# Minibinder design against a small secreted protein

Target, a small secreted protein (possibly one domain of it): MLPSTLTLLSLALSAVAQLSNLTTPNLNLTALSARDGESTLECWQLANPFQQTTESGITGSLQLSLGELANASYSVVPARFDGGFHHAPAFQYVLFISGLVHISLYKGKDEAWIQGGKYGLIIAADTADRTTHGHLTRYPSAADTVAVSLPIKDRDGFKYSVLHQGPCTEDEVVGL

Starting binder: MGQVPIPKELQAEFPDEEIADLHEAFVAKGMRSTAKRFYKNYKAFLETVDEDSLDEEGREVYRRFLAFFREKAQ

Computed backbone of the complex, before any changes:
Amino acid sequence: MLPSTLTLLSLALSAVAQLSNLTTPNLNLTALSARDGESTLECWQLANPFQQTTESGITGSLQLSLGELANASYSVVPARFDGGFHHAPAFQYVLFISGLVHISLYKGKDEAWIQGGKYGLIIAADTADRTTHGHLTRYPSAADTVAVSLPIKDRDGFKYSVLHQGPCTEDEVVGL
Amino acid sequence: MGQVPIPKELQAEFPDEEIADLHEAFVAKGMRSTAKRFYKNYKAFLETVDEDSLDEEGREVYRRFLAFFREKAQ
């Protein structure tokens, strides 16, 4: 007794749908955070997973809402620039578009090298009300670094889990 | 070890600008996996890297690293 083509197709479509739901990833981002009055680096997993969108032009693509954002800014940081210690000006996403950016801390040994582009999105949450010294950013690239800052309106409602101390690993950010 | 896994030993020997130049040379050639292997095993890697897979700036930085490690190994 051979199964029909429609039966095989139905089973295959059901298996694909279940595998898609089981493998829908969460976004992992390196975050500047605070502990005991000093800035830290952590790896955050955002609470809402990606979903396949029905949006025209990208139907079936993985999409995650980044939520309601305040006024964004576009910055051009000169080549070979030392930004010094500073606080996050707001709880915000920062997207580094180009270059290699080096983030280090006043206290502790954690640091992060962030390559702009695909993996250039981080969260900065170490605002002046939470840390004394902030974090140190250096922009050692031979060309200007372009960054977009995207303040997050609802800090209290922003849901995440801390995967570990220190920045995300390459595999954690690639594992989308 | 972060998103780009630059070892602290390499940071102790070279300024951030030279590290960035090397990394961006790898990236410009689509050699991100090679860069990762270099940072994890860079002393042994310097003896085996294919200079022809680097651009002109990458070859210059590579030769600078190679000369440095040959000097330190004596």
């Amino acid at each position: 007794m051979l199964p029909s083509t429609l039966t095989l197709l139905s089973l295959a479509l059901s298996a694909v749908a279940q595998l898609s739901n089981l493998t829908t990833p969460n976004l992992n981002l390196t975050a500047l955070s605070a502990r005991d009055g000093e800035s830290t680096l952590e790896c955050w997993q955002l609470a809402n997973p990606f979903q396949q969108t029905t949006e025209s032009g990208i139907t079936g693509s993985l999409q995650l809402s980044l939520g309601e954002l305040a006024n964004a800014s576009y910055s051009v940081v000169p080549a070979r620039f030392d930004g010094g210690f500073h606080h996050a000006p707001a709880f915000q996403y920062v997207l580094f578009i180009s270059g290699l950016v080096h983030i280090s801390l006043y206290k502790g040994k954690d640091e992060a090298w962030i390559q702009g582009g695909k993996y250039g999105l981080i969260i900065a949450a170490d605002t002046a009300d939470r840390t004394t010294h902030g974090h140190l950013t250096r922009y050692p690239s031979a060309a200007d670094t372009v960054a977009v800052s995207l303040p997050i309106k609802d800090r209290d409602g922003f849901k995440y889990s801390v995967l570990h101390q220190g920045p995300c690993t390459e595999d954690e950010v690639v594992g989308l | 070890m972060g998103q780009v896994p630059i070892p602290k030993e390499l940071q102790a020997e070279f300024p951030d600008e030279e590290i960035a130049d090397l990394h961006e040379a790898f990236v410009a050639k689509g050699m991100r996996s090679t860069a990762k292997r270099f940072y994890k095993n860079y002393k042994a890697f310097l003896e085996t890297v294919d200079e022809d897979s680097l651009d002109e700036e990458g070859r210059e930085v590579y030769r600078r690293f190679l000369a440095f490690f040959r000097e330190k190994a004596q």

Every structure described here, and every gain or loss in binding, is a computed estimate rather than a measurement.

## Trial 1

There is reason to expect that p.Gln3Asn with p.Asp16His weakens binding. In the parent, here the starting binder, the loop residue Gln3 hydrogen-bonds to target Thr30 and the backbones of Tyr119 and Cys168, and lies against Ile114 and Val173. Binder Asp16, in helix 2, hydrogen-bonds to target His102. The variant cannot be placed reliably, so asparagine's shorter reach and the lost carboxylate are both possible causes.

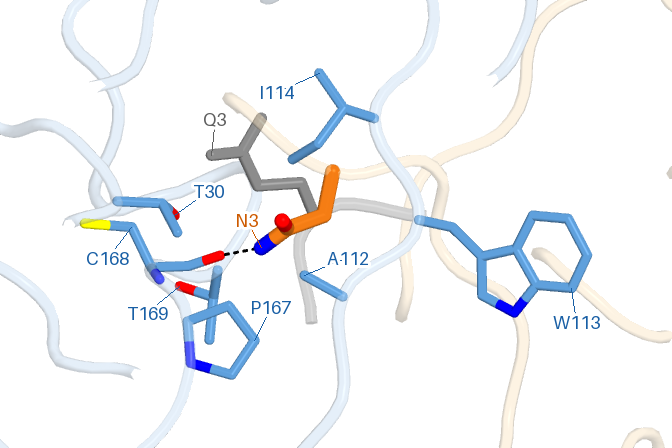
The p.Gln3Asn change near target Thr30, Ile114 and Cys168, with the old side chain gray, the new one orange and the target's residues blue. Dashes in these pictures mark polar contacts in a single prediction; the description keeps to bonds found in a majority of the models.

## Trial 2

Scoring p.Met1Gln, p.Gly2Asp and p.Ile6Asn together suggests much poorer binding. In the parent's opening loop, Met1 has no lasting contact, Gly2 grazes target residues Pro167 to Glu170, and Ile6 rests on target Trp113. No dependable pose emerges. Asparagine may cover the tryptophan poorly, or aspartate may repel Glu170. The parent stays.

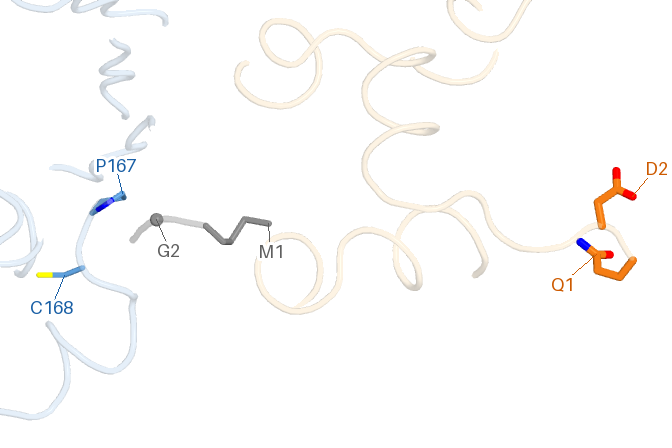
The p.Gly2Asp and p.Met1Gln changes, overlaid on the parent's pose near target Pro167 and Cys168.

## Trial 3

Judged against the parent, the p.Gln3Lys variant's predicted hold on the target is looser. Its position is uncertain, so no new contacts can be read. Glutamine's amide both donates and accepts hydrogen bonds, whereas lysine's charged tip only donates, which may not suit the site around target Thr30.

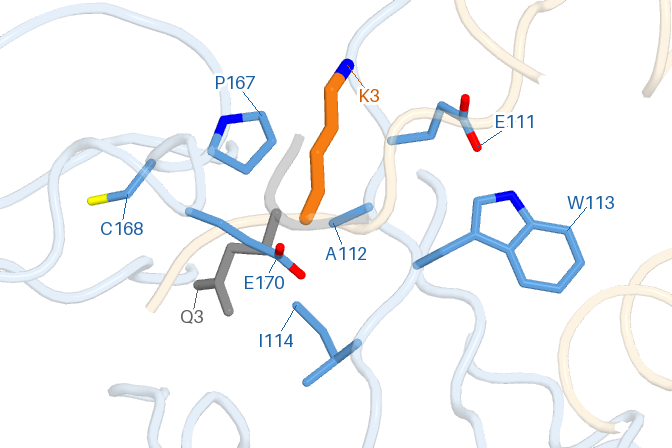
The p.Gln3Lys change near target Trp113, Ile114 and Cys168.

## Trial 4

There is reason to expect that p.Pro15Ser with p.Asp16Leu makes binding much stronger, and this variant becomes the parent. Neither proline nor serine at binder position 15 keeps contact with the target. Leu16 gives up the hydrogen bond to target His102 but sits against His102, Trp113, Arg138 and Pro140. The pose shifts: binder Gln11 now bonds to His102, while Val4 and Ala20 leave target Leu100. This trial alone cannot divide the credit.

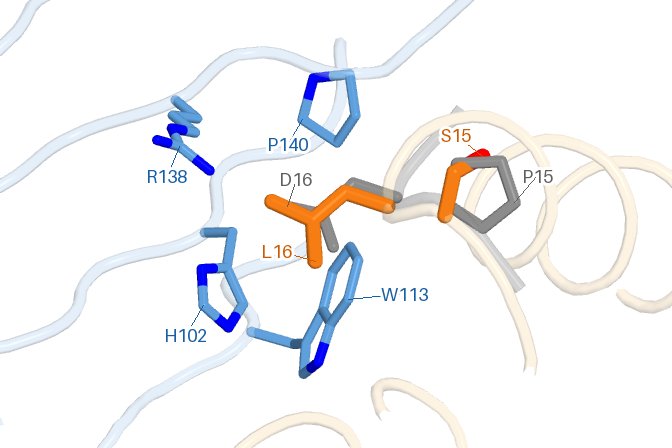
The p.Asp16Leu and p.Pro15Ser changes with target His102, Trp113, Arg138 and Pro140.

## Trial 5

Scoring p.Ala20Pro suggests far poorer binding. The parent's Ala20 lies within helix 2, against target Pro140, and the variant finds no convincing placement. Proline lacks the backbone NH that a helix needs, so it probably distorts this part of the binding face.

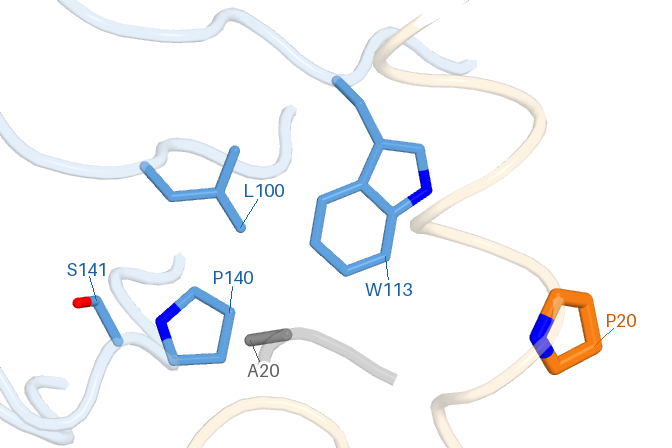
The p.Ala20Pro change, overlaid on the parent's pose near target Leu100 and Pro140.

## Trial 6

Judged against the parent, the p.Ala20Leu variant is predicted to hold the target far more loosely. Again the model cannot settle on a pose. Leucine is comfortable in helices, so size is the likelier problem: the space beside target Pro140 may admit little more than a methyl group.

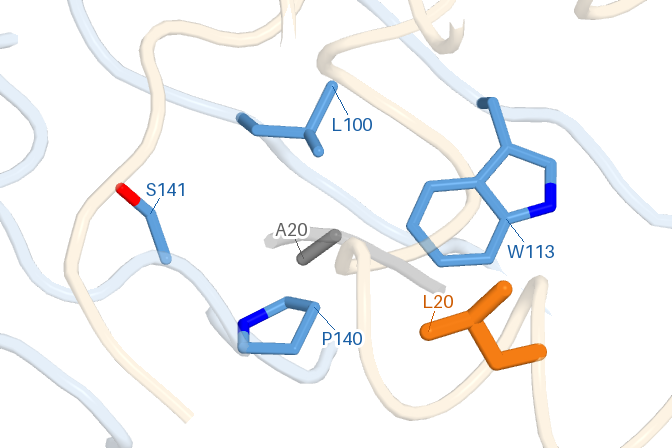
The p.Ala20Leu change, overlaid on the parent's pose near target Leu100, Trp113 and Pro140.

## Trial 7

There is reason to expect that p.Gln3Leu, p.Leu16Tyr and p.Ser33Asn together make binding much weaker. Binder Leu3 loses all of glutamine's hydrogen bonds and only brushes the target. Tyr16 keeps the same four target neighbors as leucine, and Asn33 loses serine's faint contact with target Glu170. Position 3 is the likeliest cause, though it is not isolated. The parent stays.

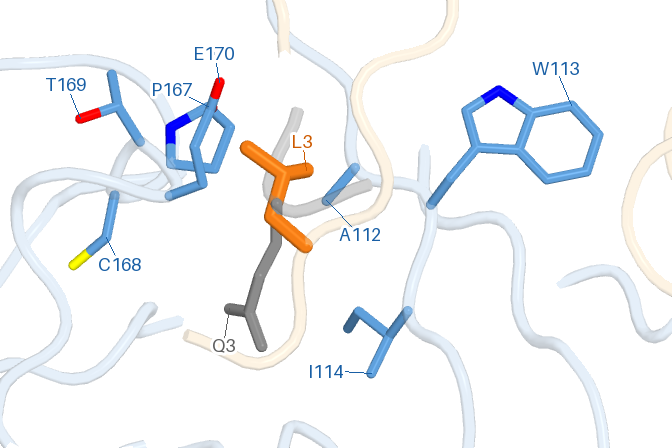
The p.Gln3Leu change near target Trp113, Cys168 and Thr169.

## Trial 8

Scoring p.Val4Ile, p.Glu17Lys and p.His23Phe together suggests much poorer binding. In the parent, Val4 pairs its backbone with target Trp113, Glu17 lies against target Arg80 and Pro140, and His23 hydrogen-bonds to target Gln115. The variant has no trustworthy pose. Crowding by isoleucine, repulsion between lysine and Arg80, and phenylalanine's inability to keep the hydrogen bond could each contribute.

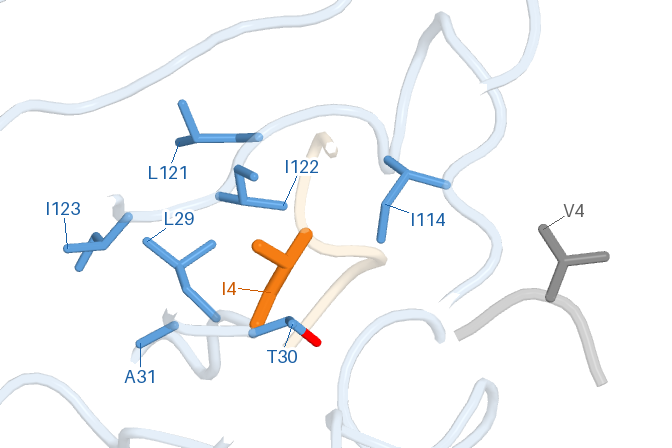
The p.Val4Ile change, overlaid on the parent's pose near target Thr30, Ile114 and Ile122.

## Trial 9

Judged against the parent, the variant with p.Gln3Glu and p.Leu16Phe has a far looser predicted hold. Its placement is unresolved. Glutamate keeps the shape of binder Gln3 but lacks the side-chain donor that can bond to a backbone carbonyl. Phenylalanine adds bulk where leucine meets target His102 and Trp113. Either could be responsible.

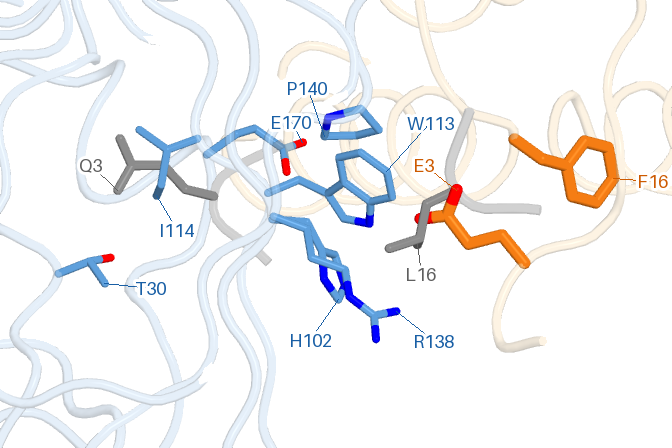
The p.Gln3Glu and p.Leu16Phe changes, overlaid on the parent's pose near target Thr30, His102 and Trp113.

## Trial 10

There is reason to expect that p.Asp21Gly with p.Arg32His greatly weakens binding. The parent's Asp21 forms a salt bridge with target Arg80, while its Arg32 only skims target Glu170 and Val174. No reliable complex is predicted. Glycine cannot make the bridge and tends to destabilize helices, making it the more plausible cause, although histidine may contribute.

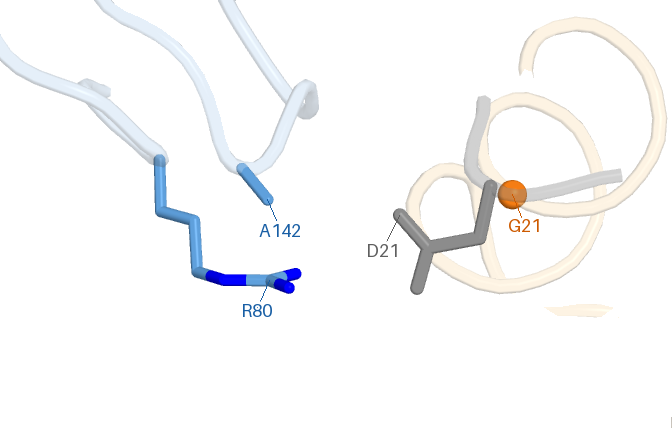
The p.Asp21Gly change near target Arg80 and Ala142.

## Trial 11

Scoring p.Leu16Asp suggests better binding, and the variant becomes the parent. Binder Asp16 loses leucine's contact with target Arg138 but regains the hydrogen bond to His102, still touching Trp113 and Pro140. A short polar side chain seems to suit this spot. Binder Lys8 also recovers its salt bridge with target Glu111, and Ala20 returns to target Leu100.

Only p.Pro15Ser now separates this design from the start, so the gain in trial 4 traces to serine. Direct contacts do not explain it; replacing proline may let the backbone settle differently ahead of helix 2.

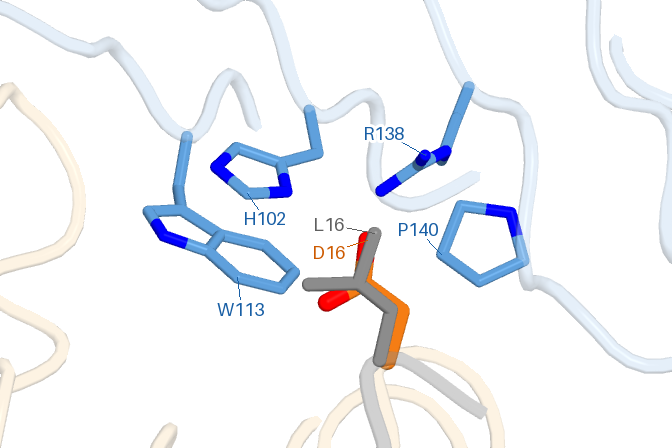
The p.Leu16Asp change with target His102, Trp113, Arg138 and Pro140.

## Trial 12

Judged against the parent, the p.Ile19Leu variant's modelled hold is looser. Both side chains rest on target Trp113 from helix 2, and the only contact lost is packing between binder Lys8 and target Glu111. That explains little, though isoleucine's branching may fit the ring more closely.

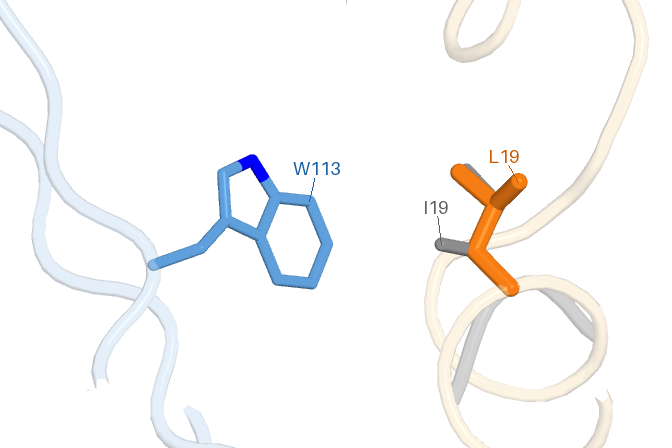
The p.Ile19Leu change beside target Trp113.

## Trial 13

There is reason to expect that p.Met1Val, p.Ala12Lys and p.Met31Tyr together strengthen binding, and all three are carried forward. Binder Val1 grazes target Pro167 and Thr169, much as methionine does. Binder positions 12, in helix 1, and 31, in a loop, have no persistent target contact before or after. The contacts do not account for the gain, and no single change can claim it.

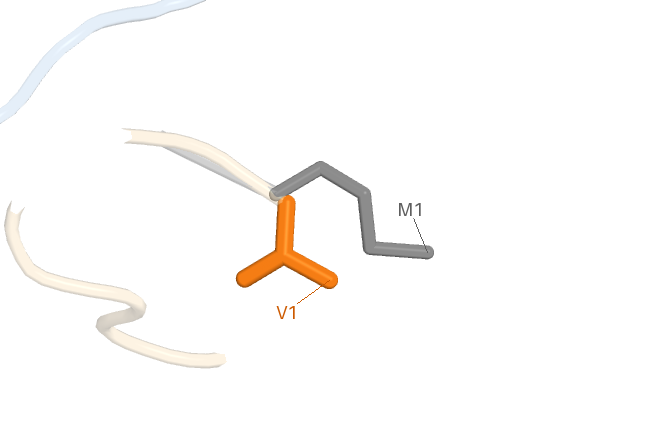
The p.Met1Val change, with no target residue close enough to be drawn.

## Trial 14

Scoring p.Glu17Asn with p.Ser33Arg suggests poorer binding. Binder Asn17 still touches target Arg80 but loses Pro140, along with glutamate's negative charge. Binder Arg33 turns a glancing contact with target Glu170 into a salt bridge. A new charge pair on a loop may be worth less than what helix 2 gives up, though neither change is tested alone.

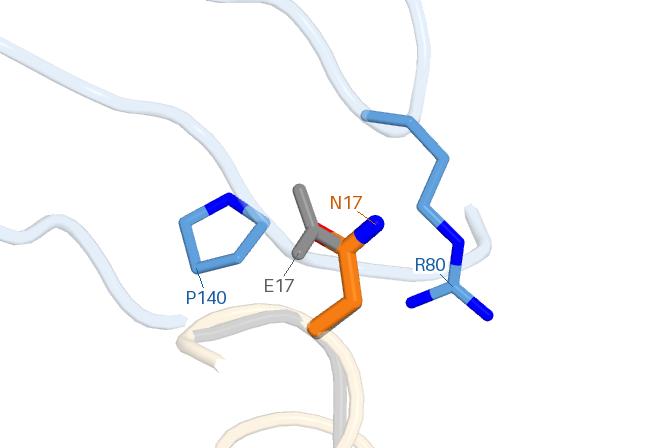
The p.Glu17Asn change near target Arg80 and Pro140.

## Trial 15

Judged against the parent, the variant with p.Ala20Glu and p.Thr34Ile is expected to hold far more loosely. The parent's Ala20 nestles against target Leu100 and Pro140, whereas its Thr34 scarcely reaches target Glu170. The variant's pose is undetermined. A larger, charged residue in that tight nonpolar spot is the likely cause, consistent with trials 5 and 6, but position 34 cannot be excluded.

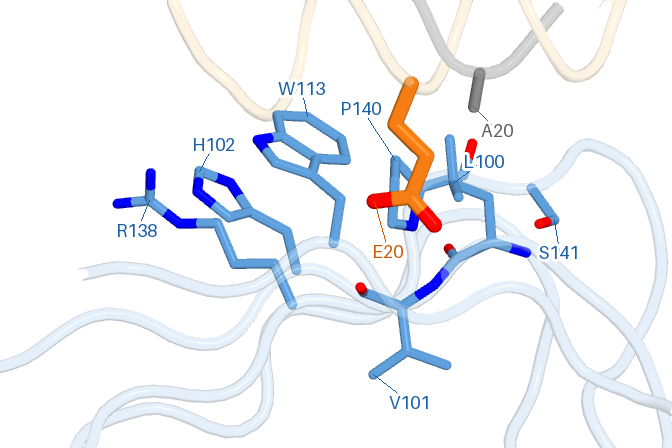
The p.Ala20Glu change, overlaid on the parent's pose near target Leu100, Trp113 and Pro140.

## Trial 16

There is reason to expect that p.His23Met makes binding much weaker. Methionine keeps this helix 2 position against target Leu100 but loses the hydrogen bond to target Gln115, and binder Val4 also parts from Leu100. Nonpolar contact alone appears insufficient here, which fits the phenylalanine variant of trial 8.

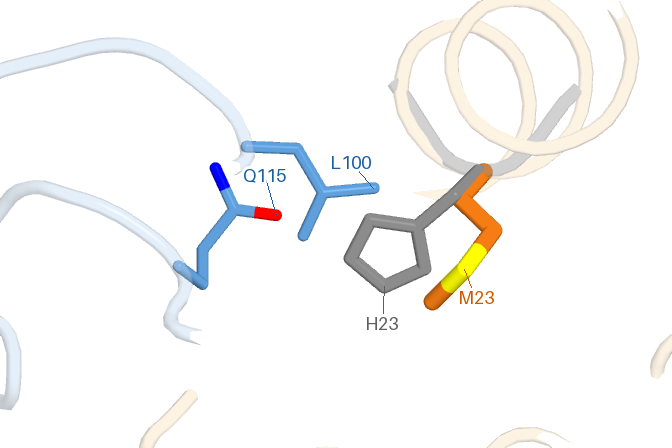
The p.His23Met change beside target Leu100 and Gln115.

## Trial 17

Scoring p.Ile6Leu, p.Asp16Glu and p.Glu17Leu together suggests much poorer binding, so the parent stays. Binder Leu6 remains on target Trp113, Glu16 still bonds to target His102, and Leu17 keeps target Arg80 and Pro140. Elsewhere, binder Glu24 gains contacts with target Ser141 and Ala142, but Val4 and Ala20 lose target Leu100, and Gln11 loses Trp113. The longer Glu16 may push helix 2 outward, although the three effects cannot be separated.

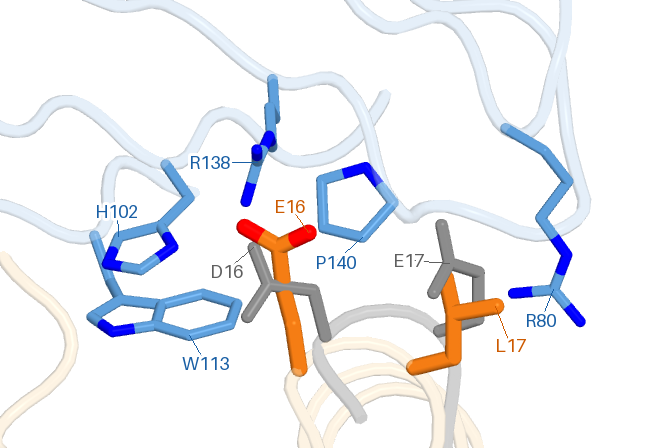
The p.Asp16Glu and p.Glu17Leu changes with target Arg80, His102, Trp113 and Pro140.

## The final design

The best design comes from trial 13 and carries p.Met1Val, p.Ala12Lys, p.Pro15Ser and p.Met31Tyr. It is predicted to bind much better than the start, with a confidently modelled interface.

Final binder: VGQVPIPKELQKEFSDEEIADLHEAFVAKGYRSTAKRFYKNYKAFLETVDEDSLDEEGREVYRRFLAFFREKAQ

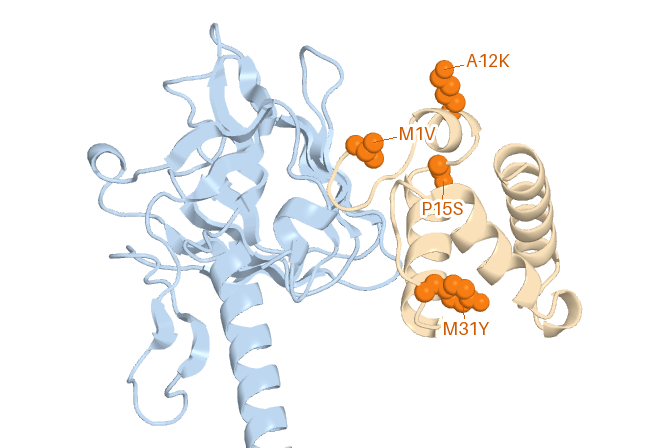
The whole final complex, with the target pale blue, the binder pale orange and side chains that differ from the start as orange spheres.

## What the target wants

The predictions favor covering target Trp113 and Leu100 with compact nonpolar side chains: binder Val4, Ile6, Ile19 and a small Ala20, with Val4 also pairing backbones with Trp113.

Around this core they favor well-matched polar groups. Binder Gln3 offers a neutral amide to target Thr30 and nearby backbone, Asp16 bonds to target His102, and His23 to target Gln115. Binder Lys8 and Gln11 meet target Glu111, acidic Glu17 and Asp21 face target Arg80, and Glu24 bonds to target Ser141 and the Leu100 backbone.

They disfavor bulk or proline at binder position 20, replacing Gln3, and trading the hydrogen bonds at 16 or 23 for nonpolar contact. Even leucine for Ile19 carries a predicted cost. The retained changes, most clearly serine for proline at 15, all lie at positions that touch the target faintly or not at all.